# Reshaping a minibinder for a 2Fe-2S ferredoxin-type domain

The target is a eukaryotic protein containing a 2Fe-2S ferredoxin-type domain. The binding site combines an acidic helix bearing methionine and leucine with nearby loops, one containing cysteines and another a phenylalanine.

Target sequence: MRLAVRRLLAVRRAAPRTLRCSARALSDKVSFTFVEEGEEVPVAVEHGKTLLEAAHANEVDLEGACDGSLACSTCHLILEQELYDQLPPPEEEELDMLDLAFGLTDTSRLGCQLKVGPEFEGAKFTLPGPDT

The starting design is a 69-residue helical minibinder: DEELYRRAREIKKAWLERIARRAYENTGGDLAIVRKAVRAHEREFYEILEKYGPRVILENLGERFLRRQ

The predicted pose of the binder on its target:
Amino acid sequence: MRLAVRRLLAVRRAAPRTLRCSARALSDKVSFTFVEEGEEVPVAVEHGKTLLEAAHANEVDLEGACDGSLACSTCHLILEQELYDQLPPPEEEELDMLDLAFGLTDTSRLGCQLKVGPEFEGAKFTLPGPDT
Amino acid sequence: DEELYRRAREIKKAWLERIARRAYENTGGDLAIVRKAVRAHEREFYEILEKYGPRVILENLGERFLRRQ
Repeated sequence: MRLAVRRLLAVRRAAPRTLRCSARALSDKVSFTFVEEGEEVPVAVEHGKTLLEAAHANEVDLEGACDGSLACSTCHLILEQELYDQLPPPEEEELDMLDLAFGLTDTSRLGCQLKVGPEFEGAKFTLPGPDT
Repeated sequence: DEELYRRAREIKKAWLERIARRAYENTGGDLAIVRKAVRAHEREFYEILEKYGPRVILENLGERFLRRQ
């Protein structure tokens, strides 16, 4: 488990020449949160990366064993209803694999099929557990 | 309880069989990926069983076990 207080060490990279510092300085990145067993893990991820890639880059334990080939459900994530409704519906192959997922919910998607976009800003993606 | 664990193992077999079948269909018969998917879900099964016990398996997966066509 993380002692998250100690993970703020890496902020000094952008210090020089930040005369026009703004929230848009990270405009190619979207900030959102993975929820793993009730623990919130905030991340900032480039547009176009999948949620599976985002989880792996940030040490979130999302397995994704089939590397996005829709052959498994180990990249299963639970979305908030509002975001789920905004996204294009899953294709038939994704739905077929989701039907076999542990912890399936009405707002479940496979993280390898979801690419980070502006609509993910501030969203939460929950890893499945028995309390869902 | 031995009976709950026995039933959980029966669910495992049916669940992994369906995963293999679905993975085969979704990948156009790529057996290497199918094998990888089955192994990953078997690991997931035993992690759930170890962490939460057999009742969680019966409740979450068991109801779908009997949904055979």

Every structure and binding outcome described here comes from computation, not from experiment. Each variant is built on the best design so far and compared with it, and all substitutions are in the binder.

## The cysteine loop and its surroundings

The first variant combines H41F and N60S. Binder His41, in helix 2, rests against target Cys72, Ser73 and Thr74 and hydrogen-bonds to the Ser73 backbone. Binder Asn60, in helix 3, touches target Phe102 and bonds to the Gly103 backbone. Predicted binding is greatly reduced, and no reliable complex emerges. Phenylalanine cannot make histidine's hydrogen bond, and serine may be too short to replace asparagine.

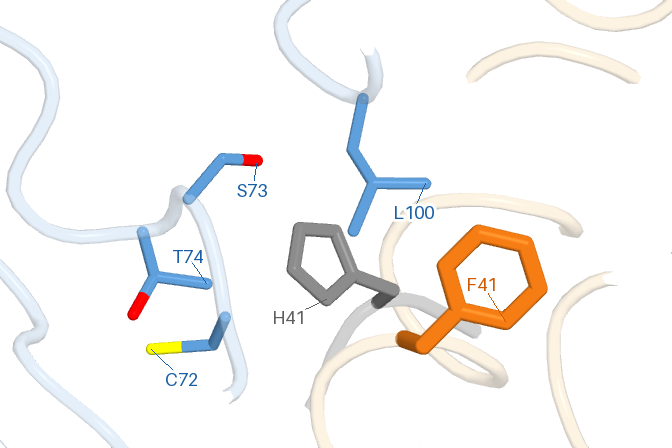
H41F beside target Cys72, Ser73 and Thr74, with the old side chain gray, the new one orange and target residues blue. Only one of the repeated predictions is pictured each time, with dashes for its possible hydrogen bonds; the discussion ignores those that don't recur across predictions.

Next come R22K, A23V and A37L. Binder Arg22, in helix 1, lies across target Asp96, Met97 and Leu100 and bonds to the Asp96 backbone, while both alanines touch target Ala71. The variant ranks far worse. Its placement is uncertain, but larger side chains might crowd Ala71.

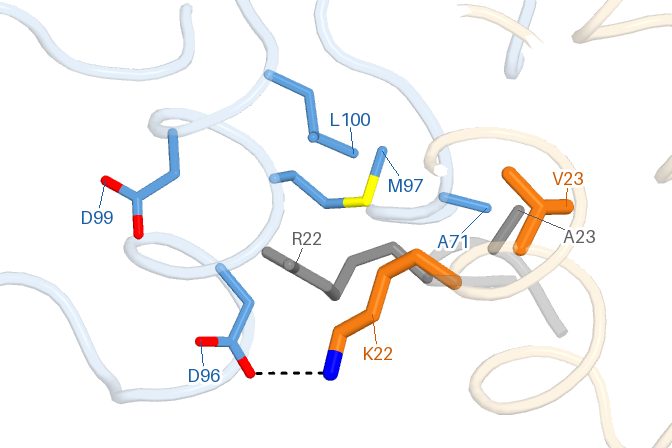
R22K and A23V with target Ala71, Asp96, Met97 and Leu100.

R43P replaces a helix 2 arginine that forms a salt bridge with target Glu63, and N60V replaces the asparagine bonded to target Gly103. The predicted effect is strongly negative, with no dependable binding geometry. Neither new side chain can supply those polar interactions, and proline may also distort the helix.

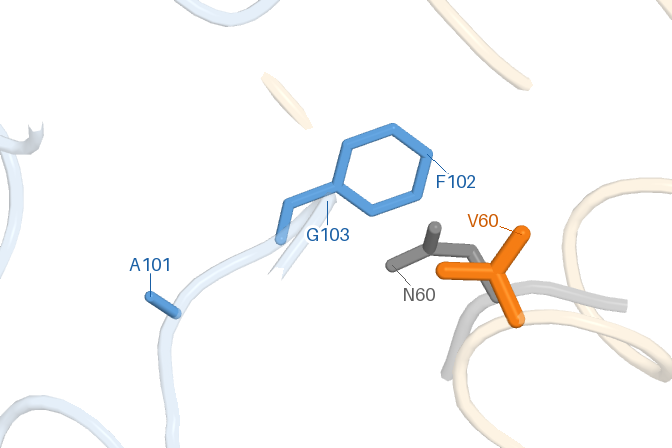
N60V near target Ala101, Phe102 and Gly103.

N26R is paired with K36A. Binder Asn26 bonds to the backbone of target Leu70 and touches Glu93, while binder Lys36 meets target Ala65 and forms a salt bridge with Asp67. Predicted binding is essentially unchanged. The new arginine lies against Leu70 and Glu93, and the alanine only grazes Ala65. Gains elsewhere, including a further hydrogen bond from binder His41 to target Ser73, may offset the lost bonds. The starting design stays in place.

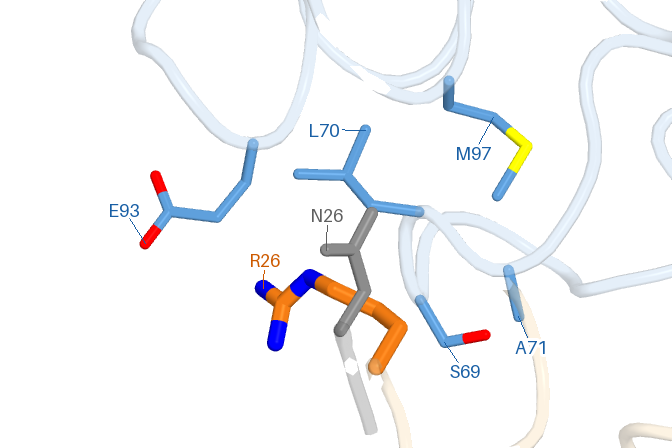
N26R beside target Leu70 and Glu93.

## The acidic helix and its neighboring loops

R18L alters a helix 1 residue resting on target Leu100, and N60D alters the partner of target Phe102 and Gly103. Together they are predicted to boost binding, and both are carried forward. The contacts stay the same, including the Gly103 backbone bond, so they do not explain the gain. Leucine may suit the nonpolar Leu100 better, but either substitution could be responsible.

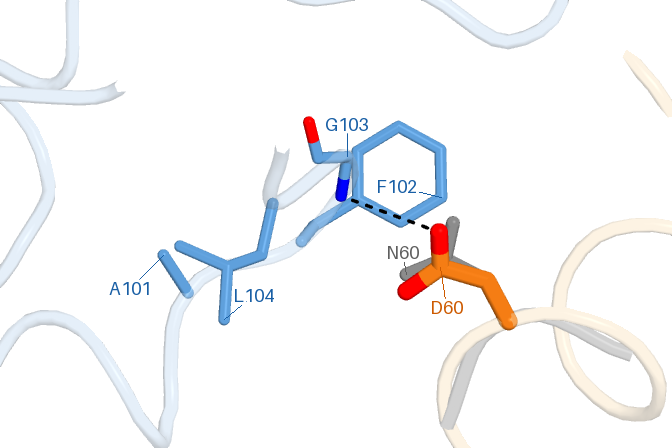
N60D with target Ala101, Phe102, Gly103 and Leu104.

A23P, N26R and D60F replace the alanine on target Ala71, the asparagine bonded to target Leu70 and the aspartate bonded to target Gly103. This combination ranks far worse. Binder Arg26 keeps the Leu70 bond, but binder Phe60 lies on target Phe102, Gly103 and Pro130 without a hydrogen bond. The proline still touches Ala71, whereas binder Ala37 no longer does. A strained helix 1 and the missing bond are plausible causes.

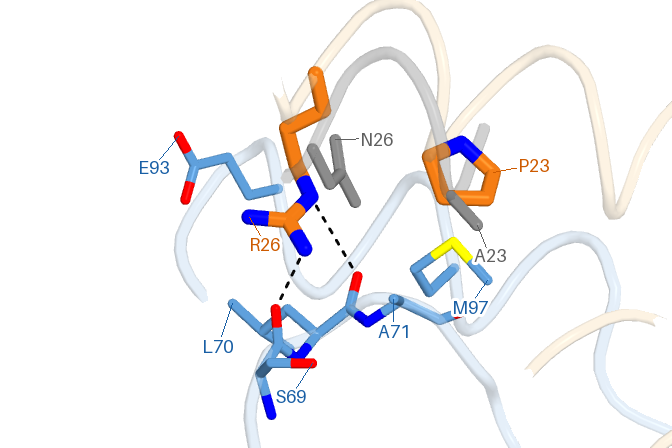
N26R and A23P near target Leu70, Ala71 and Glu93.

In helix 2, H41A removes the ring lying against target Cys72, Ser73 and Thr74, and I48V shortens a side chain on target Phe102. Predicted binding is reduced. The valine still reaches Phe102, around which other binder contacts shift, but the alanine has no lasting partner. Losing the histidine's hold on the loop is the likelier cost.

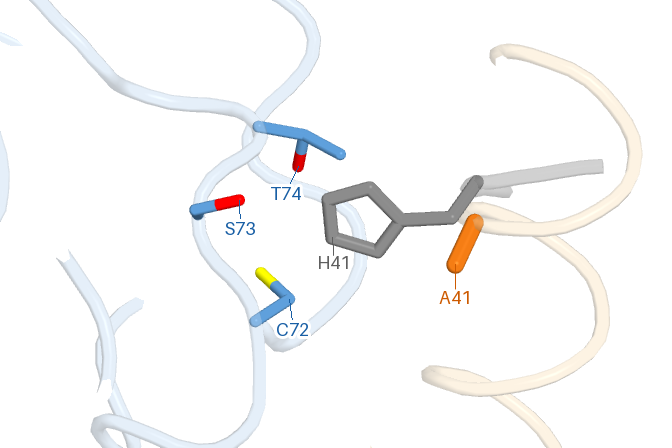
H41A facing target Cys72, Ser73 and Thr74.

A23V, N26Q and A37L change both alanines on target Ala71 and the asparagine bonded to target Leu70. They are predicted to diminish binding sharply. The glutamine bonds to the backbone of target Glu93 instead, the leucine spreads over target Ala65, Cys66 and Ala71, and the valine scarcely reaches Ala71. The added bulk may keep the loop from seating closely.

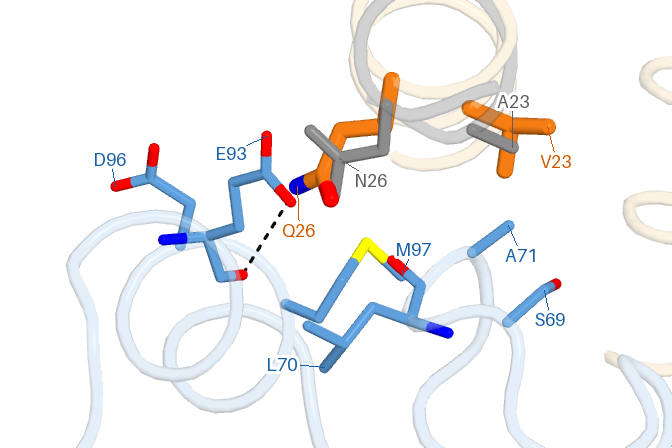
N26Q and A23V among target Leu70, Ala71, Glu93 and Met97.

A40V enlarges a helix 2 residue that only brushes target Glu63, Ala65 and Thr74, while R64Y replaces a helix 3 arginine bonded to the backbones of target Asp99 and Ala101. The predicted effect is negative and large. Valine makes firmer contact with all three neighbors, but tyrosine loses both bonds, and the salt bridge from binder Lys36 to target Asp67 disappears. The extra packing apparently cannot repay these losses.

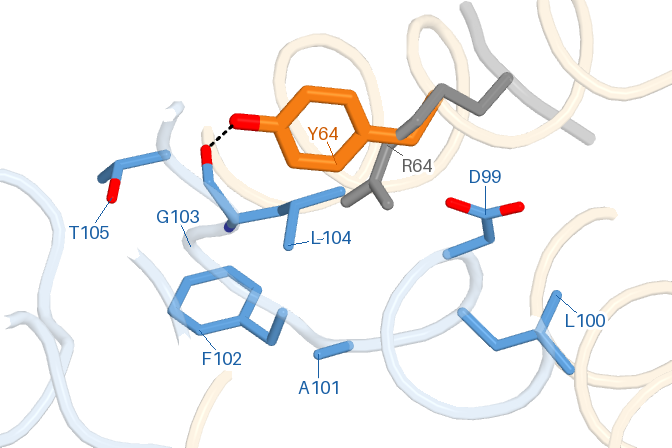
R64Y beside target Asp99, Leu100 and Ala101.

With L18P and R64S, the binder exchanges the leucine on target Leu100 and the arginine bonded to target Asp99 and Ala101. The result ranks far worse and has no trustworthy docked structure. Proline probably disrupts helix 1, and serine is likely too short to reach the arginine's partners.

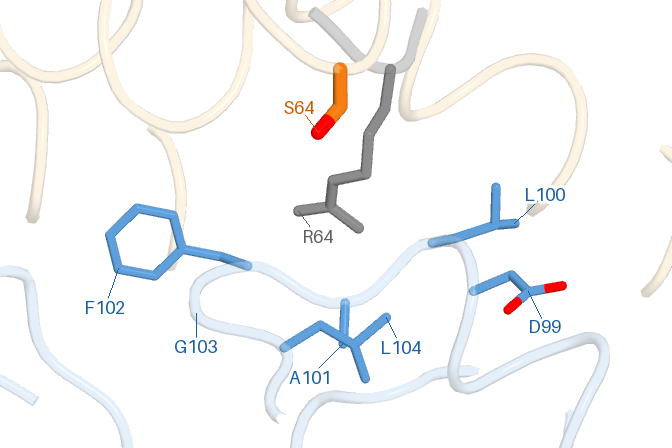
R64S near target Asp99 and Ala101, with the variant overlaid on the earlier design's pose.

R22W and D60E act on the arginine spanning target Asp96, Met97 and Leu100 and the aspartate bonded to target Gly103. Predicted binding is much reduced. Tryptophan retains contact with Asp96 and Leu100 but gives up Met97 and the Asp96 backbone bond. Glutamate merely skims target Phe102 and Gly103, suggesting that length matters at binder position 60 even when charge is preserved.

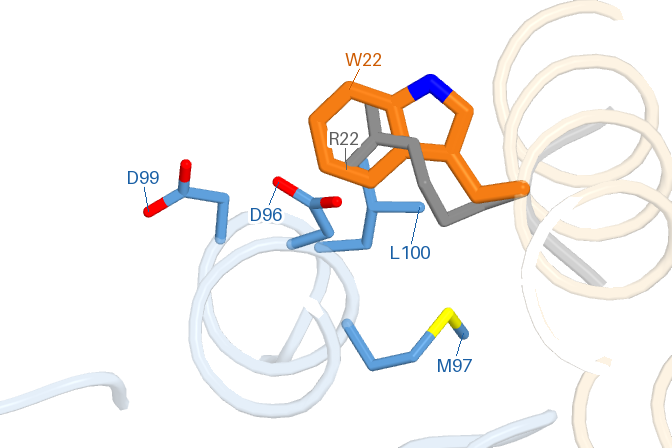
R22W against target Asp96, Met97 and Leu100.

Three substitutions shorten side chains: L18A on target Leu100, A23G on target Ala71, and E44D at a helix 2 position in faint contact with target Thr74 and Phe102. The predicted effect is positive, making this the best design so far. Binder Ala18 still meets Leu100, binder Gly23 lightly touches target Leu70, Ala71 and Met97, and binder Arg22 trades its backbone bond for a salt bridge with target Asp96. Less bulk may let helix 1 settle more favorably. Binder Asp44 sits near the like charge of target Glu63, so not every substitution need be helping.

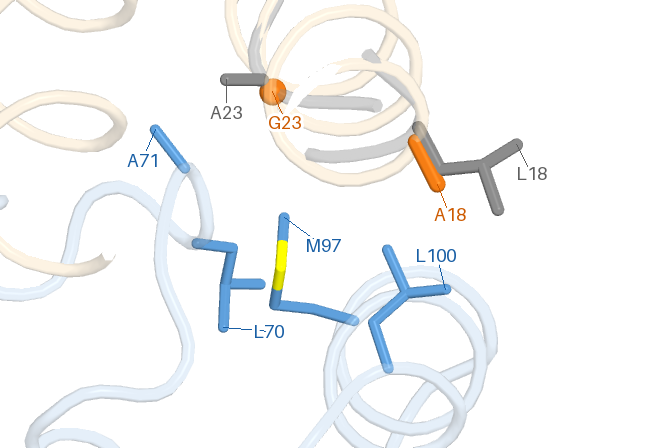
A23G and L18A with target Leu70, Ala71, Met97 and Leu100.

R22Y replaces the arginine now paired with target Asp96, and D60I replaces the aspartate bonded to target Gly103. The pair ranks far worse. Tyrosine touches target Asp96 and Leu100, and isoleucine touches target Phe102, but both polar links vanish, as does the salt bridge from binder Lys51 to target Glu37. Packing alone seems insufficient here.

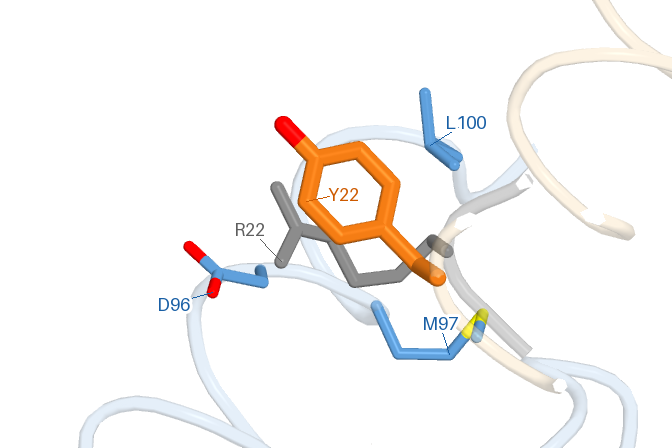
R22Y beside target Asp96, Met97 and Leu100.

## The binder's middle helix and its flanks

I33A trims a residue at the fringe of target Cys66, Ser69 and Ala71, while H41N replaces the histidine bonded to target Ser73. These changes are predicted to diminish binding greatly. Both new residues make only glancing contact with the loop. Although asparagine can form hydrogen bonds, it appears to lack the reach and shape of histidine.

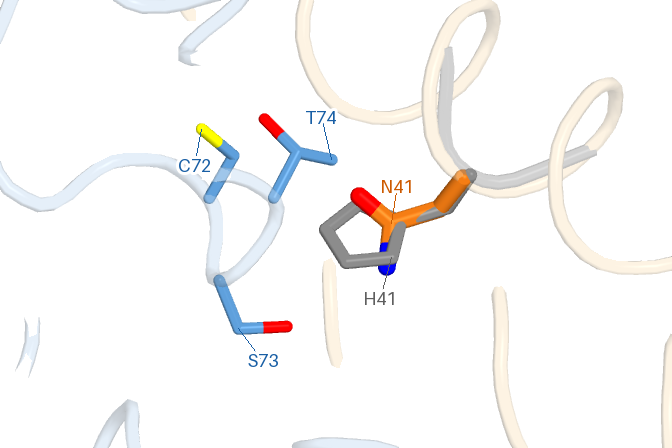
H41N facing target Cys72, Ser73 and Thr74.

A37T changes the alanine now resting on target Ala71 and Cys72, and D44V removes the negative charge near target Glu63. Predicted binding is strongly reduced. Threonine adds contacts with target Ala65 and Cys66 and a bond to the Ala71 backbone, while valine hardly reaches target Thr74. Binder Asn26 loses a backbone bond to target Glu93, but the contacts do not readily explain so large a drop. Two beta-branched residues might destabilize helix 2.

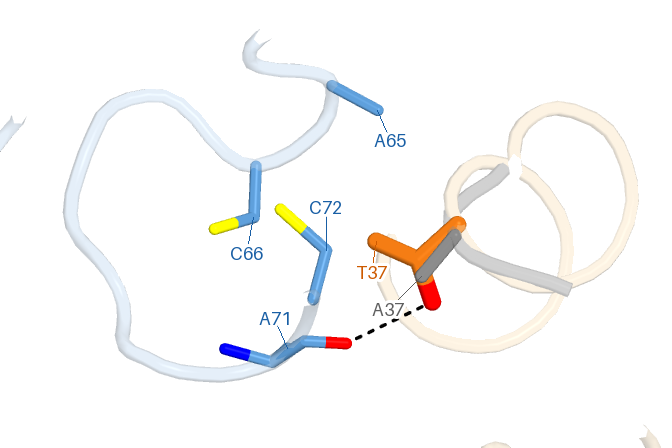
A37T among target Ala65, Cys66, Ala71 and Cys72.

G23Q, Y52L and D60Y alter the glycine near target Ala71, the tyrosine on target Pro130 and the aspartate bonded to target Gly103. The variant ranks far worse, and its position on the target is unresolved. Glutamine and tyrosine may be too large for the spaces they inherit.

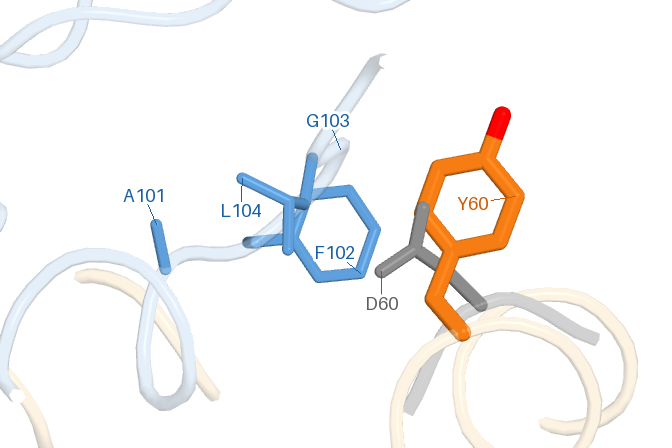
D60Y near target Ala101, Phe102, Gly103 and Leu104.

R22S and R43Y replace the arginines paired with target Asp96 and Glu63, respectively, while L61I reshapes a helix 3 contact with target Phe102. The predicted effect is heavily negative. With no reliable complex to inspect, the cause is uncertain, though serine could hardly cover the target helix as arginine does.

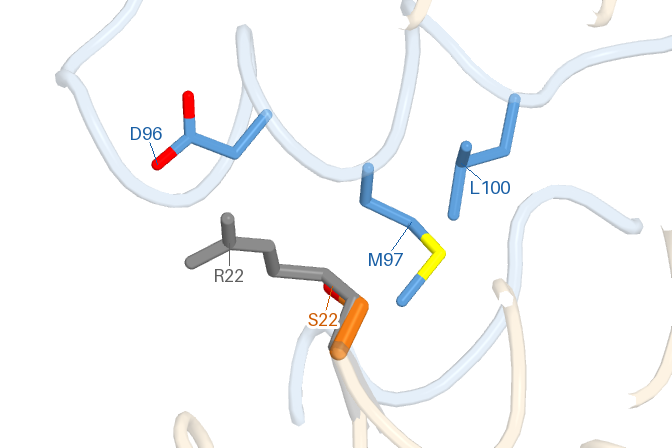
R22S near target Asp96, Met97 and Leu100, with the variant overlaid on the earlier design's pose.

R43L replaces the arginine paired with target Glu63. It comes with E63P at the binder's own Glu63, a helix 3 residue with no persistent target contact. Predicted binding is improved, and both substitutions are kept. Neither new residue steadily touches the target, so the contacts leave the gain unexplained, although the salt bridge is evidently dispensable in this setting.

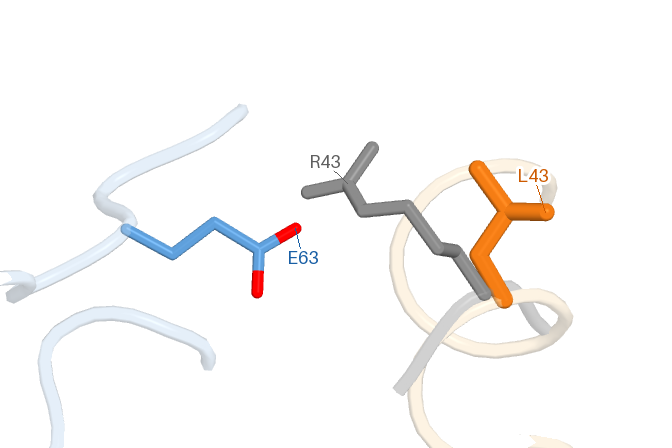
R43L beside target Glu63.

I19L, I33V and D44I change the binder residues on target Leu100, on target Cys66 and near target Glu63, respectively. This set ranks far worse and yields no convincing bound arrangement. Altered nonpolar shapes may fit poorly, or helix 2 may tolerate beta branching badly at position 44, but these effects cannot be separated.

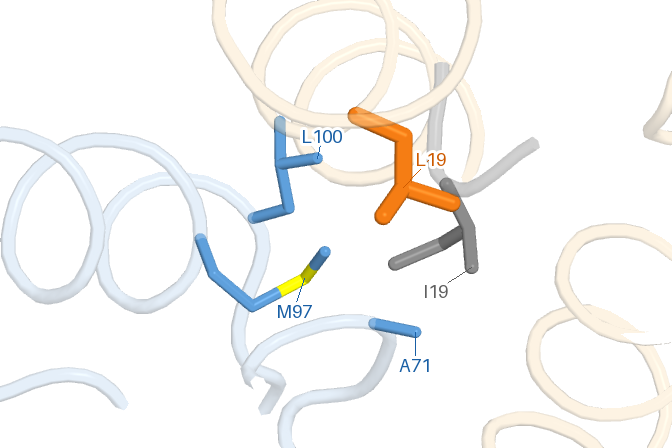
I19L near target Ala71, Met97 and Leu100, with the variant overlaid on the earlier design's pose.

## The interface as a whole

The overall best design carries R18A, A23G, R43L, E44D, N60D and E63P relative to the start. It ranks far better than the starting design, and its interface is predicted with confidence.

Final sequence: DEELYRRAREIKKAWLEAIARRGYENTGGDLAIVRKAVRAHELDFYEILEKYGPRVILEDLGPRFLRRQ

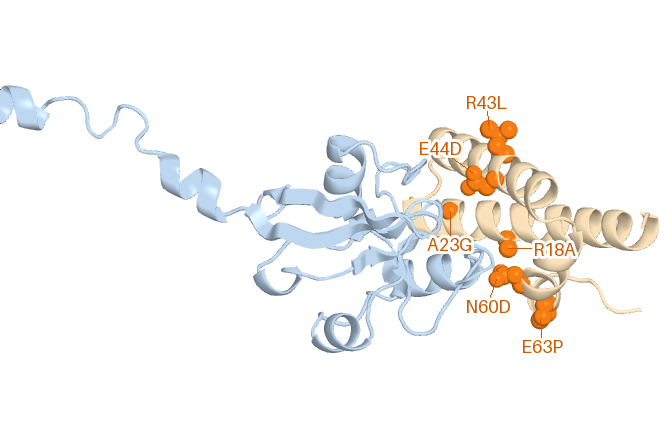
The final complex, with the target pale blue, the binder pale orange and side chains that differ from the start as orange spheres.

The predictions favor a binder that covers the target's nonpolar side chains. Binder Ala18, Ile19 and Phe65 meet target Leu100, binder Ile48, Val56 and Leu61 surround target Phe102, and binder Tyr52 rests on target Pro130.

Around this packing, they favor polar side chains of the right reach: binder Arg22 for target Asp96, and binder His41, Asp60 and Arg64 for the target backbone at Ser73, at Gly103, and at Asp99 and Ala101, respectively. Binder Trp15 and Asn26 add backbone bonds, and binder Lys36 and Lys51 add salt bridges. Facing target Ala71, small residues fare best, with glycine at binder position 23 and alanine at 37.

Because every variant combines substitutions, these preferences are inferred from patterns. The predictions argue against enlarging binder positions 23 and 37, replacing binder Arg22, His41 or Arg64, or putting long or nonpolar side chains at position 60. Beta-branched residues at 44 and prolines at 18, 23 or 43 also appear only in variants that rank far worse, whereas proline is accommodated at binder position 63, which makes no steady contact with the target.